# Editing a minibinder against pyridoxamine 5'-phosphate oxidase

The target is pyridoxamine 5'-phosphate oxidase from Actinomycetes.

Target sequence: MTGTGPAPASPPGTRMVALDRQESLRLLAGVPMGRVGLTQEALPVIRPANHLVTAEGDIIIRTHAGAALLSSATQSAVVVYEADRIDEAAHTGWSVMVTGRASRVTDPRLLSRYDAALTPWVSRDMEYVVRIPSEPVTGYRLER

Starting binder sequence: MKKINYKRIIEISELMGSKEMLKLAKALKKGLPKTDKEKMKTVDLYKILVAGHFQKQHDKRFQ

Predicted structure:
């Protein structure tokens, strides 16, 4: 766990600390927005999203018909989801990325639960809910 | 099954520098998967590799 020999001199500015799953998901839950990375017609695509993180570690996103995320969920495609908070002046912060197969949530009880927990961010034309399980989770913290 | 844009898949695979993605892209272009089921598996593997590329770039940025 700990190093026993002399460490090389750190680069000026920051050190990287890998985060475990629990801390990564806690940080992800603490911000309202991230970005999903997916494939749309062969093209790697990034789309911003507002999310909820469930106690089980699922990423929940409300979306609309025609969105690339809904199409990915319908096809059970593997996607990534990233959120971060970086203070560039202090050179500190964190970044978390989740990988998982997207799916559409259709169970009315889950839909009701998620609607109650999601803060309205945009208009009510977002009628669909997508779930991304956190399998795996990778997180990094930038420290001085 | 939606029309596959093989030119774009090859182009993106080359841009990303992934031998694995390029191999899958060329197989799809040649029609090597014989059934729709096998074609969809190959497309799924391509999407997995795209996700993996995002993950790898994330790791590189922070390591």
């Amino acid at each position: 766990m700990t190093g026993t020999g002399p460490a090389p001199a750190s680069p000026p500015g920051t050190r990287m600390v890998a985060l475990d799953r629990q801390e990564s998901l806690r940080l992800l839950a603490g911000v309202p927005m991230g970005r999903v990375g997916l494939t749309q017609e062969a093209l790697p695509v990034i789309r911003p999203a507002n999310h909820l993180v469930t106690a089980e570690g699922d990423i929940i996103i409300r979306t609309h018909a025609g969105a690339a995320l809904l199409s990915s969920a319908t096809q059970s495609a593997v996607v990534v989801y990233e959120a971060d908070r970086i203070d560039e002046a202090a050179h500190t912060g964190w970044s978390v990325m989740v990988t998982g197969r997207a799916s559409r949530v259709t169970d009315p009880r889950l839909l009701s639960r998620y609607d109650a927990a999601l803060t309205p961010w945009v208009s009510r034309d977002m009628e669909y809910v997508v779930r991304i399980p956190s399998e795996p989770v990778t997180g990094y913290r930038l420290e001085r | 099954m939606k029309k596959i844009n093989y030119k774009r898949i090859i182009e993106i695979s080359e841009l990303m520098g992934s031998k694995e993605m390029l191999k899958l892209a060329k197989a799809l272009k040649k029609g090597l998967p014989k059934t729709d089921k096998e074609k969809m598996k190959t497309v799924d593997l391509y999407k997995i590799l795209v996700a993996g590329h995002f993950q790898k770039q994330h790791d590189k940025r922070f390591q």

All structures and binding changes here are computational predictions, not measurements.

## Round 1

What does p.Ile12Gln do in the binder's first helix?

Result: It is predicted to strengthen binding greatly and is carried forward. Like isoleucine, glutamine rests against target Leu43 and Pro44. Nearby, binder Arg8 gains a hydrogen bond to the backbone of target Glu41, while binder Ile9 loses its packing against target Ala42. The benefit may come indirectly, through that new bond.

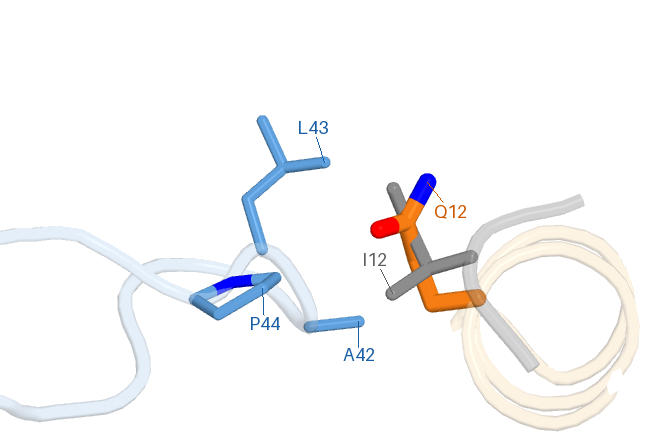
The edit p.Ile12Gln, with the old side chain gray, the new one orange, and target Ala42, Leu43 and Pro44 blue. Here and below, any dashes link polar atoms that lie close in one sampled model; the text goes by what most predictions agree on, which may be fewer bonds.

## Round 2

How does p.Val50Gln fare in the binder's third helix?

Result: It is predicted to bind far worse than the best design so far, so valine stays. Valine packs against target Pro44, whereas the variant cannot be placed reliably. A longer, polar side chain probably suits this nonpolar contact poorly.

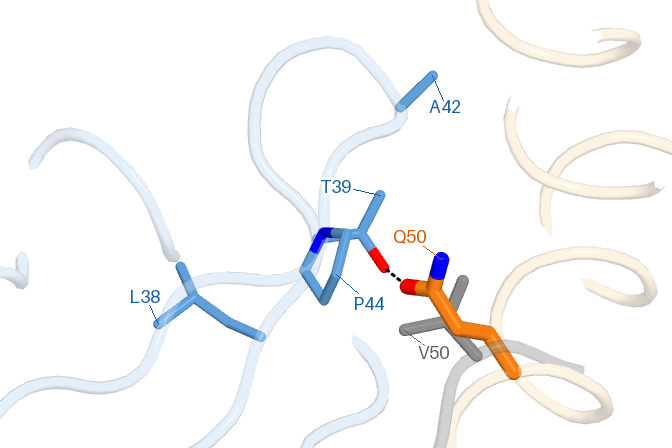
The edit p.Val50Gln beside target Leu38, Thr39, Ala42 and Pro44.

## Round 3

What follows from p.Lys41Glu, a charge reversal in the third helix?

Result: It is expected to hurt greatly and is dropped. Binder Lys41 has no stable target contact, and the variant's binding position is uncertain. Charge may matter at a distance, but the contacts do not explain the loss.

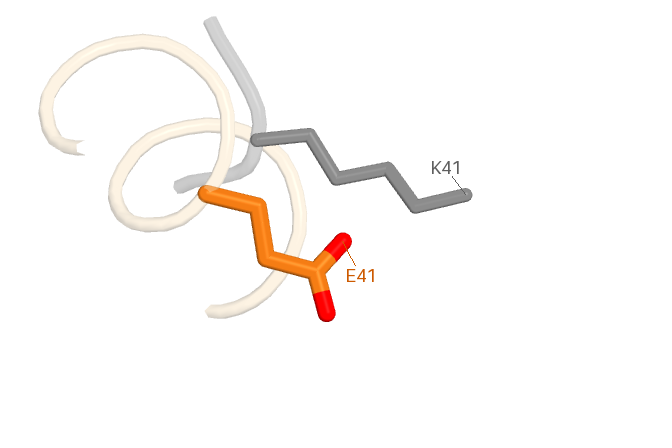
The edit p.Lys41Glu, with no target residue near enough to draw.

## Round 4

How does p.Phe54Met, in the third helix, affect binding?

Result: It is predicted to weaken binding sharply, and phenylalanine stays. The ring lies against target Gly37, Pro44, Ile46 and Val80. Methionine loses the Ile46 contact while keeping the others, suggesting that a flexible chain covers this nonpolar patch less well than a broad ring.

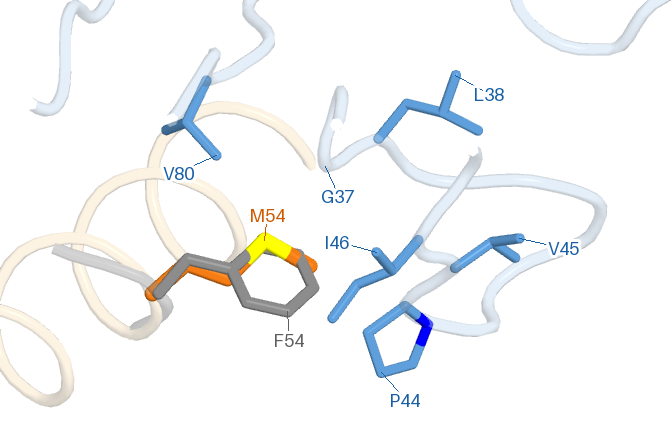
The edit p.Phe54Met among target Gly37, Pro44, Ile46 and Val80.

## Round 5

What happens with p.Asn5Gln, which lengthens a side chain in a binder loop?

Result: The variant is far inferior by the score and is set aside. Asparagine only grazes target Ala42, and glutamine instead brushes target Glu41. Such faint contacts do not account for so large a change.

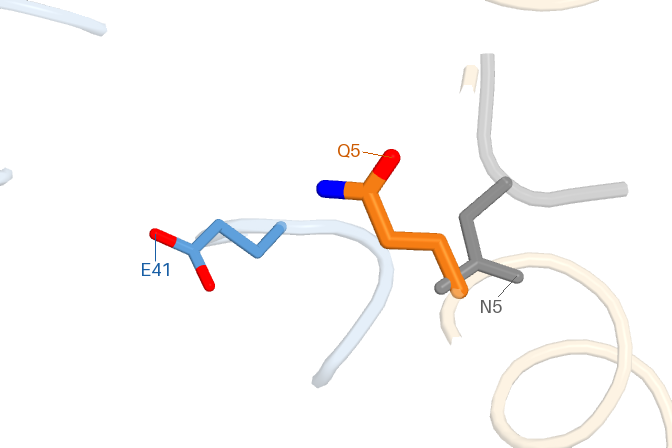
The edit p.Asn5Gln near target Glu41.

## Round 6

What does exchanging rings with p.His58Phe do in the third helix?

Result: It is expected to hurt badly, so histidine remains. Histidine hydrogen-bonds to target Ser95 and packs against Ser95, Val96, Met97 and Tyr140. The variant has no dependable bound arrangement. Phenylalanine's ring cannot form that hydrogen bond, which may contribute.

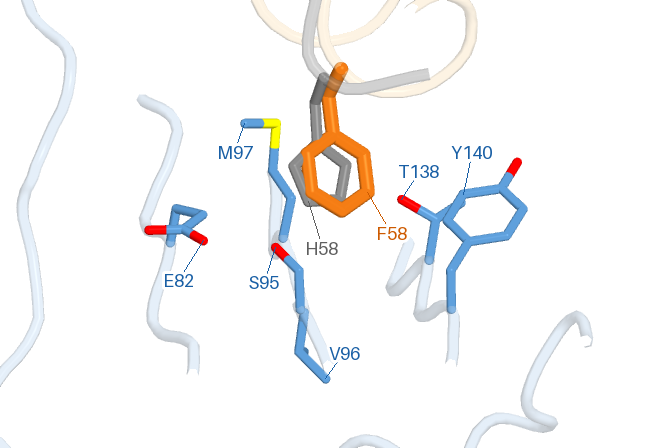
The edit p.His58Phe with target Ser95, Val96, Met97 and Tyr140.

## Round 7

How does p.Ile48Leu fare in the third helix?

Result: It is predicted to bind much worse and is not kept. Isoleucine contacts target Val78, but with leucine the binder's placement becomes uncertain. The two side chains share size and nonpolar character, so the position of the branch may matter.

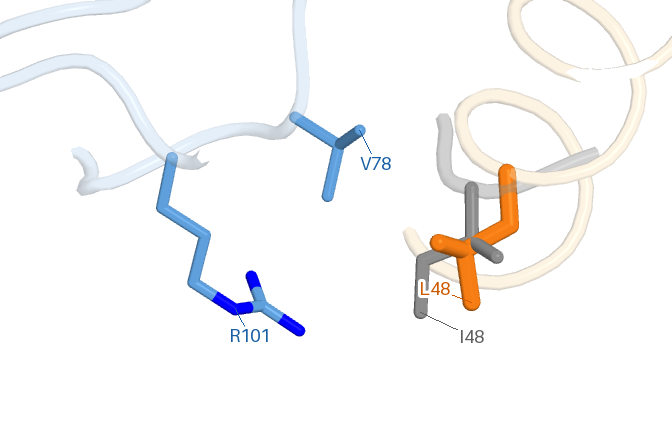
The edit p.Ile48Leu near target Val78 and Arg101.

## Round 8

What is the effect of p.His58Tyr, which puts a hydroxyl-bearing ring in the third helix?

Result: It is predicted to weaken binding greatly and is discarded. No reliable complex emerges to show whether histidine's bond to target Ser95 or its surrounding packing survives. Tyrosine can hydrogen-bond, but its hydroxyl lies farther out than histidine's nitrogens, perhaps too far for this site.

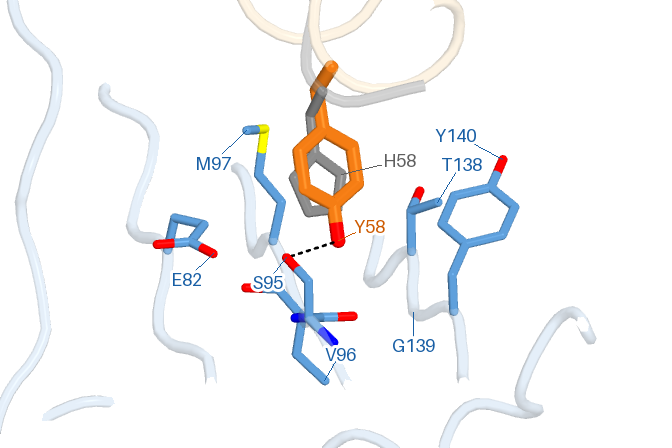
The edit p.His58Tyr with target Ser95, Val96, Met97 and Tyr140.

## Round 9

What does p.Arg8Met do in the first helix?

Result: It is expected to hurt severely, and arginine stays. Arginine hydrogen-bonds to the backbone of target Glu41 and lies along Ala42 and Leu43. The variant cannot be positioned with confidence. Methionine offers a long chain but no hydrogen-bond donor, suggesting that arginine's charged tip matters.

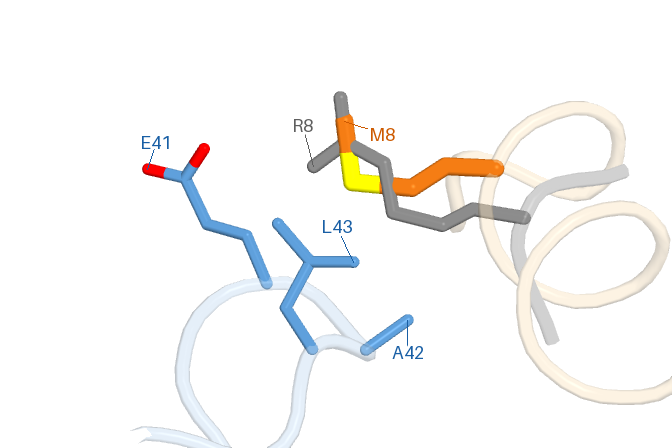
The edit p.Arg8Met beside target Glu41, Ala42 and Leu43.

## Round 10

How does p.Phe54Leu, in the third helix, compare with the best design so far?

Result: It is far inferior by the score and is dropped. Phenylalanine spans target Gly37, Pro44, Ile46 and Val80, while the leucine variant yields no trustworthy interface. Nonpolar character alone seems insufficient without the ring's size and flat shape.

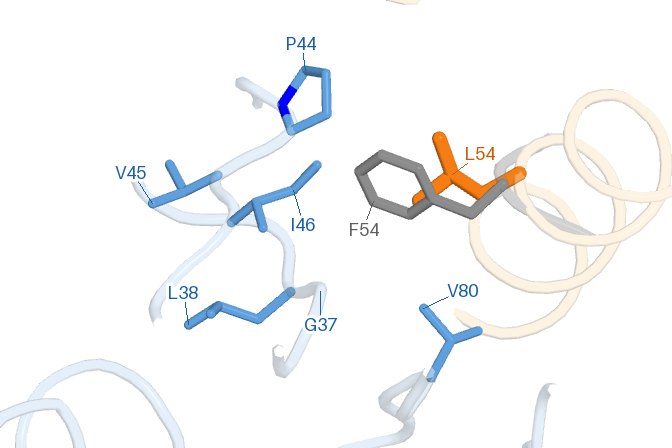
The edit p.Phe54Leu among target Gly37, Pro44, Ile46 and Val80.

## Round 11

What follows from p.Ile9Met in the first helix?

Result: It is predicted to bind worse, so isoleucine remains. Either side chain only skims target Ala42. Elsewhere, binder Met16 loses contact with target Pro44, and binder Ala51 with target Val78. The edit may shift how the helices sit on the target.

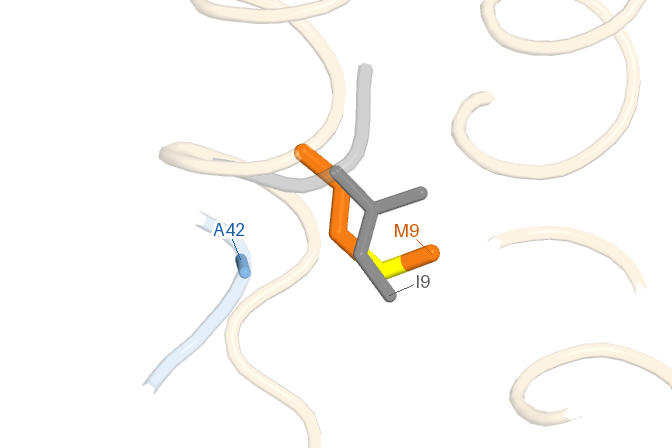
The edit p.Ile9Met near target Ala42.

## Round 12

How does p.Lys47Trp, in the third helix, affect binding?

Result: It is predicted to weaken binding substantially and is not adopted. Lysine packs against target Thr39 and hydrogen-bonds to Gln75, whereas the variant's bound position is unresolved. A bulky, rigid ring probably cannot reproduce lysine's flexible reach to a polar partner.

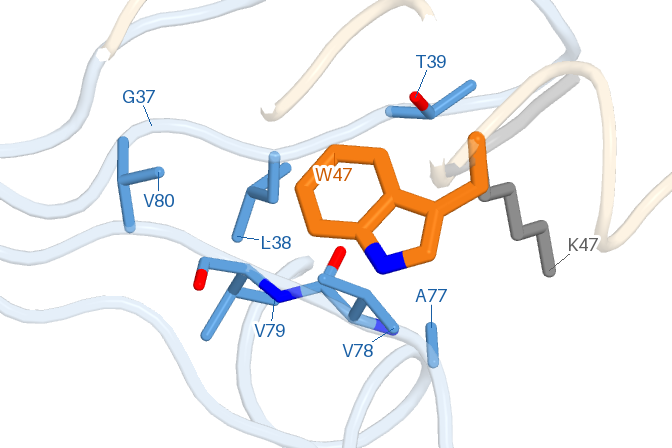
The edit p.Lys47Trp laid onto the earlier design's pose, near target Thr39, Ala77 and Val78.

## Round 13

What happens when p.Phe54Tyr adds a hydroxyl to this third-helix ring?

Result: Predicted binding is about the same, and phenylalanine stays. Tyrosine keeps the contacts with target Gly37, Ile46 and Val80, loses Pro44, and adds a hydrogen bond to the Val45 backbone. Binder Gln12, Lys47 and Ala51 also lose packing against target Leu43, Thr39 and Val78, respectively. The new bond may roughly offset these losses.

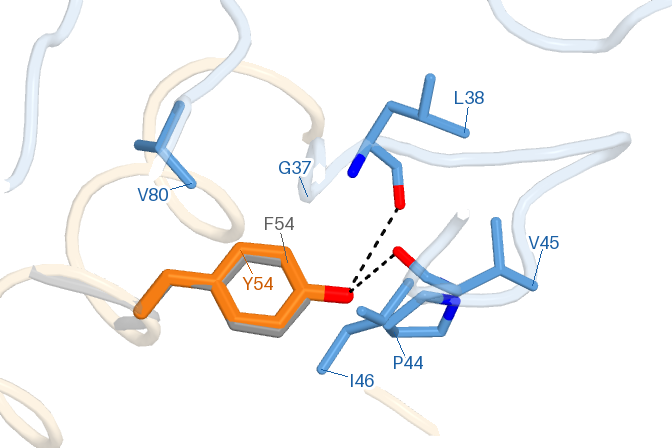
The edit p.Phe54Tyr among target Gly37, Pro44, Val45, Ile46 and Val80.

## Round 14

What does removing a third-helix charge with p.Arg61Leu do?

Result: It is expected to hurt greatly, so arginine is retained. Neither side chain makes a consistent contact with the target, leaving the outcome unexplained by contacts. Longer-range attraction between arginine and target Asp84 or Glu88 is one possibility.

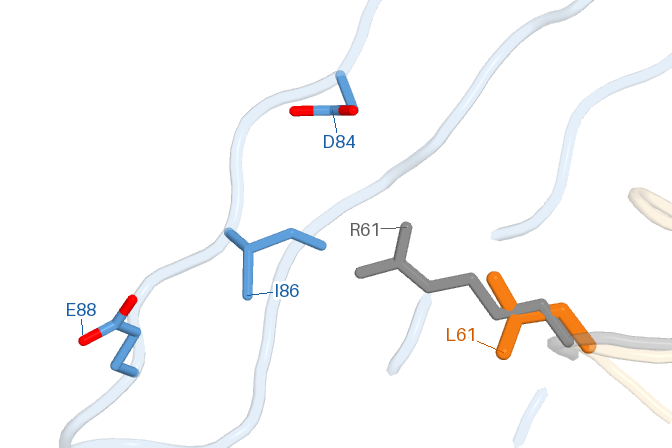
The edit p.Arg61Leu with target Asp84, Ile86 and Glu88.

## Round 15

How does p.Gln12Tyr fare in the first helix?

Result: It is predicted to bind far worse, and glutamine stays. Tyrosine keeps the contact with target Pro44 but loses Leu43. Binder Ile9 regains target Ala42, yet binder Arg8 loses both its bond to target Glu41 and its packing against Ala42, and binder Met16 leaves target Pro44. As with isoleucine at position 12, the missing Arg8 bond may be part of the cost.

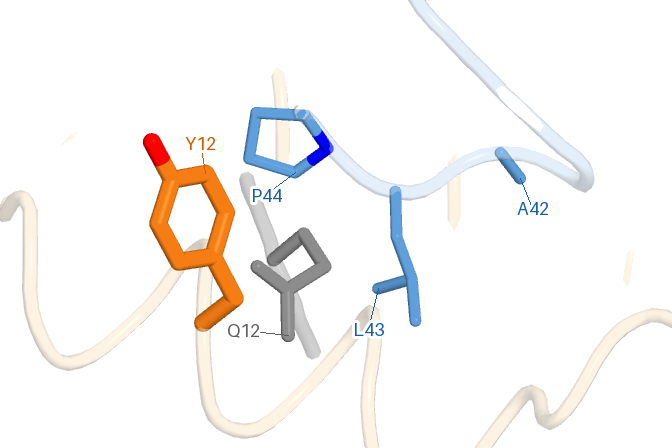
The edit p.Gln12Tyr beside target Ala42, Leu43 and Pro44.

## Round 16

What is the effect of p.Tyr46Glu in the third helix?

Result: The variant is greatly inferior by the score and is discarded. Tyrosine rests on target Thr39 and Ala42 and hydrogen-bonds to the Ala42 backbone. With glutamate, no convincing complex is predicted. Losing both a packing ring and a hydrogen-bond donor is a plausible cause.

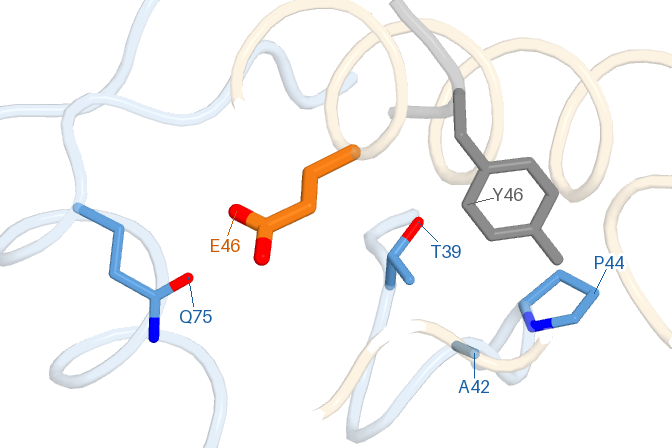
The edit p.Tyr46Glu laid onto the earlier design's pose, near target Thr39, Ala42, Pro44 and Gln75.

## Round 17

What follows from p.Phe54His in the third helix?

Result: It is predicted to weaken binding sharply and is not kept. Phenylalanine covers target Gly37, Pro44, Ile46 and Val80, while the histidine variant's placement is unreliable. Although aromatic, histidine is probably too small and polar for this patch.

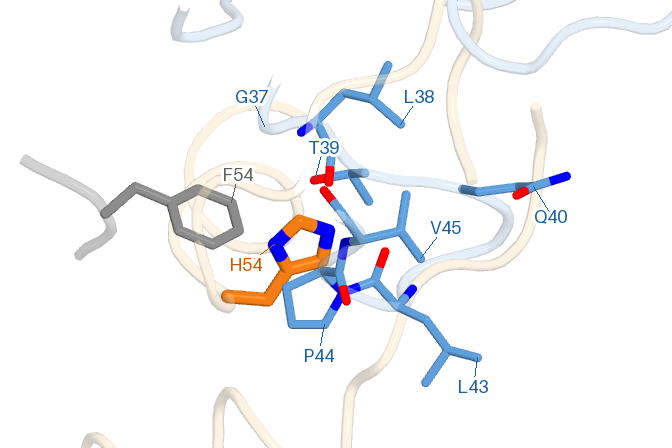
The edit p.Phe54His laid onto the earlier design's pose, near target Gly37, Pro44 and Val45.

## Round 18

What does adding a first-helix charge with p.Leu15Lys do?

Result: It is expected to help greatly and joins Gln12 in the best design so far. Neither leucine nor lysine holds a lasting target contact, so the contacts do not explain the gain. Lysine may simply suit a water-facing position better.

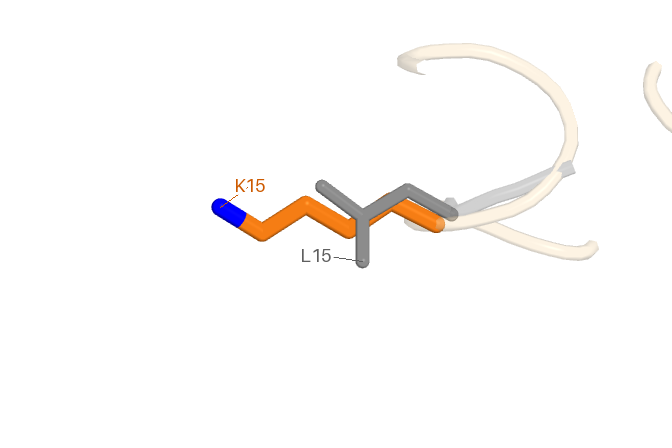
The edit p.Leu15Lys, with no target residue near enough to draw.

## Round 19

How does p.His58Trp, in the third helix, affect binding?

Result: It is predicted to weaken binding, so histidine stays. Tryptophan preserves the hydrogen bond to target Ser95 and the packing against Ser95, Val96, Met97 and Tyr140, and also reaches Thr138. However, binder Asp59 no longer packs against target Tyr140. A ring nitrogen appears to sustain the Ser95 bond, while the added bulk may disturb a neighbor.

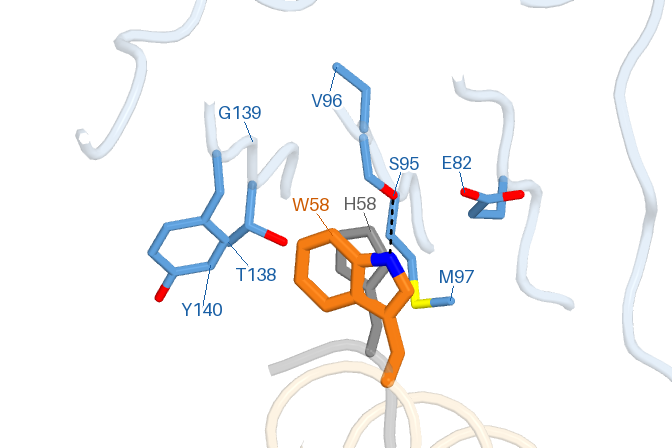
The edit p.His58Trp with target Ser95, Val96, Met97, Thr138 and Tyr140.

## The final design and what the target favors

The best design overall carries p.Ile12Gln/p.Leu15Lys and is predicted to bind far better than the starting binder, with a confidently modelled interface.

Final binder sequence: MKKINYKRIIEQSEKMGSKEMLKLAKALKKGLPKTDKEKMKTVDLYKILVAGHFQKQHDKRFQ

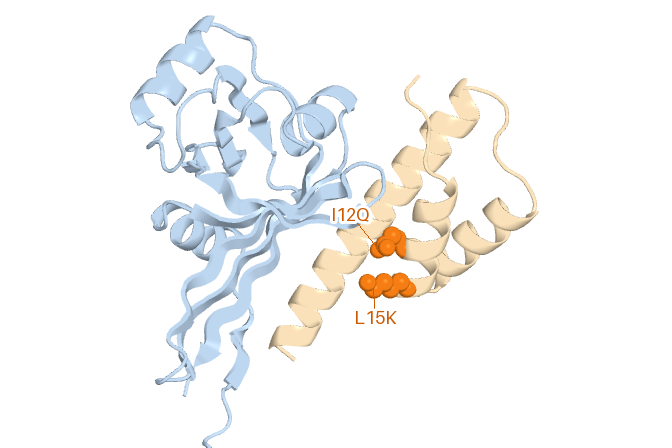
The final complex, with the target pale blue, the binder pale orange, and the side chains from p.Ile12Gln/p.Leu15Lys as orange spheres.

The predictions favor an interface carried mainly by the binder's third helix. Position 54 suits a broad aromatic ring, phenylalanine or tyrosine, over target Gly37, Ile46 and Val80. Position 58 suits histidine, a compact ring that hydrogen-bonds to target Ser95. Branched nonpolar side chains are favored at binder Ile48 and Val50, against target Val78 and Pro44, as is a hydrogen-bonding ring at binder Tyr46, against target Ala42.

Other modelled contacts were never tested by an edit. Binder Asp44 forms a salt bridge with target Arg101, binder Gln55 and Asp59 hydrogen-bond to target Thr99 and Tyr140, and binder Phe62 lies against target Met16, Ser95, Tyr140 and Leu142.

In the binder's first helix, the predictions favor Arg8 bonding to the target Glu41 backbone, Gln12 against target Leu43 and Pro44, and lysine over leucine at position 15. They disfavor smaller side chains at binder position 54, larger rings at 58, a ring at 12 or 47, and glutamine at 50. They also argue against losing the positive side chains of binder Lys41 and Arg61, or assuming that a conservative edit or a position without firm contacts is safe.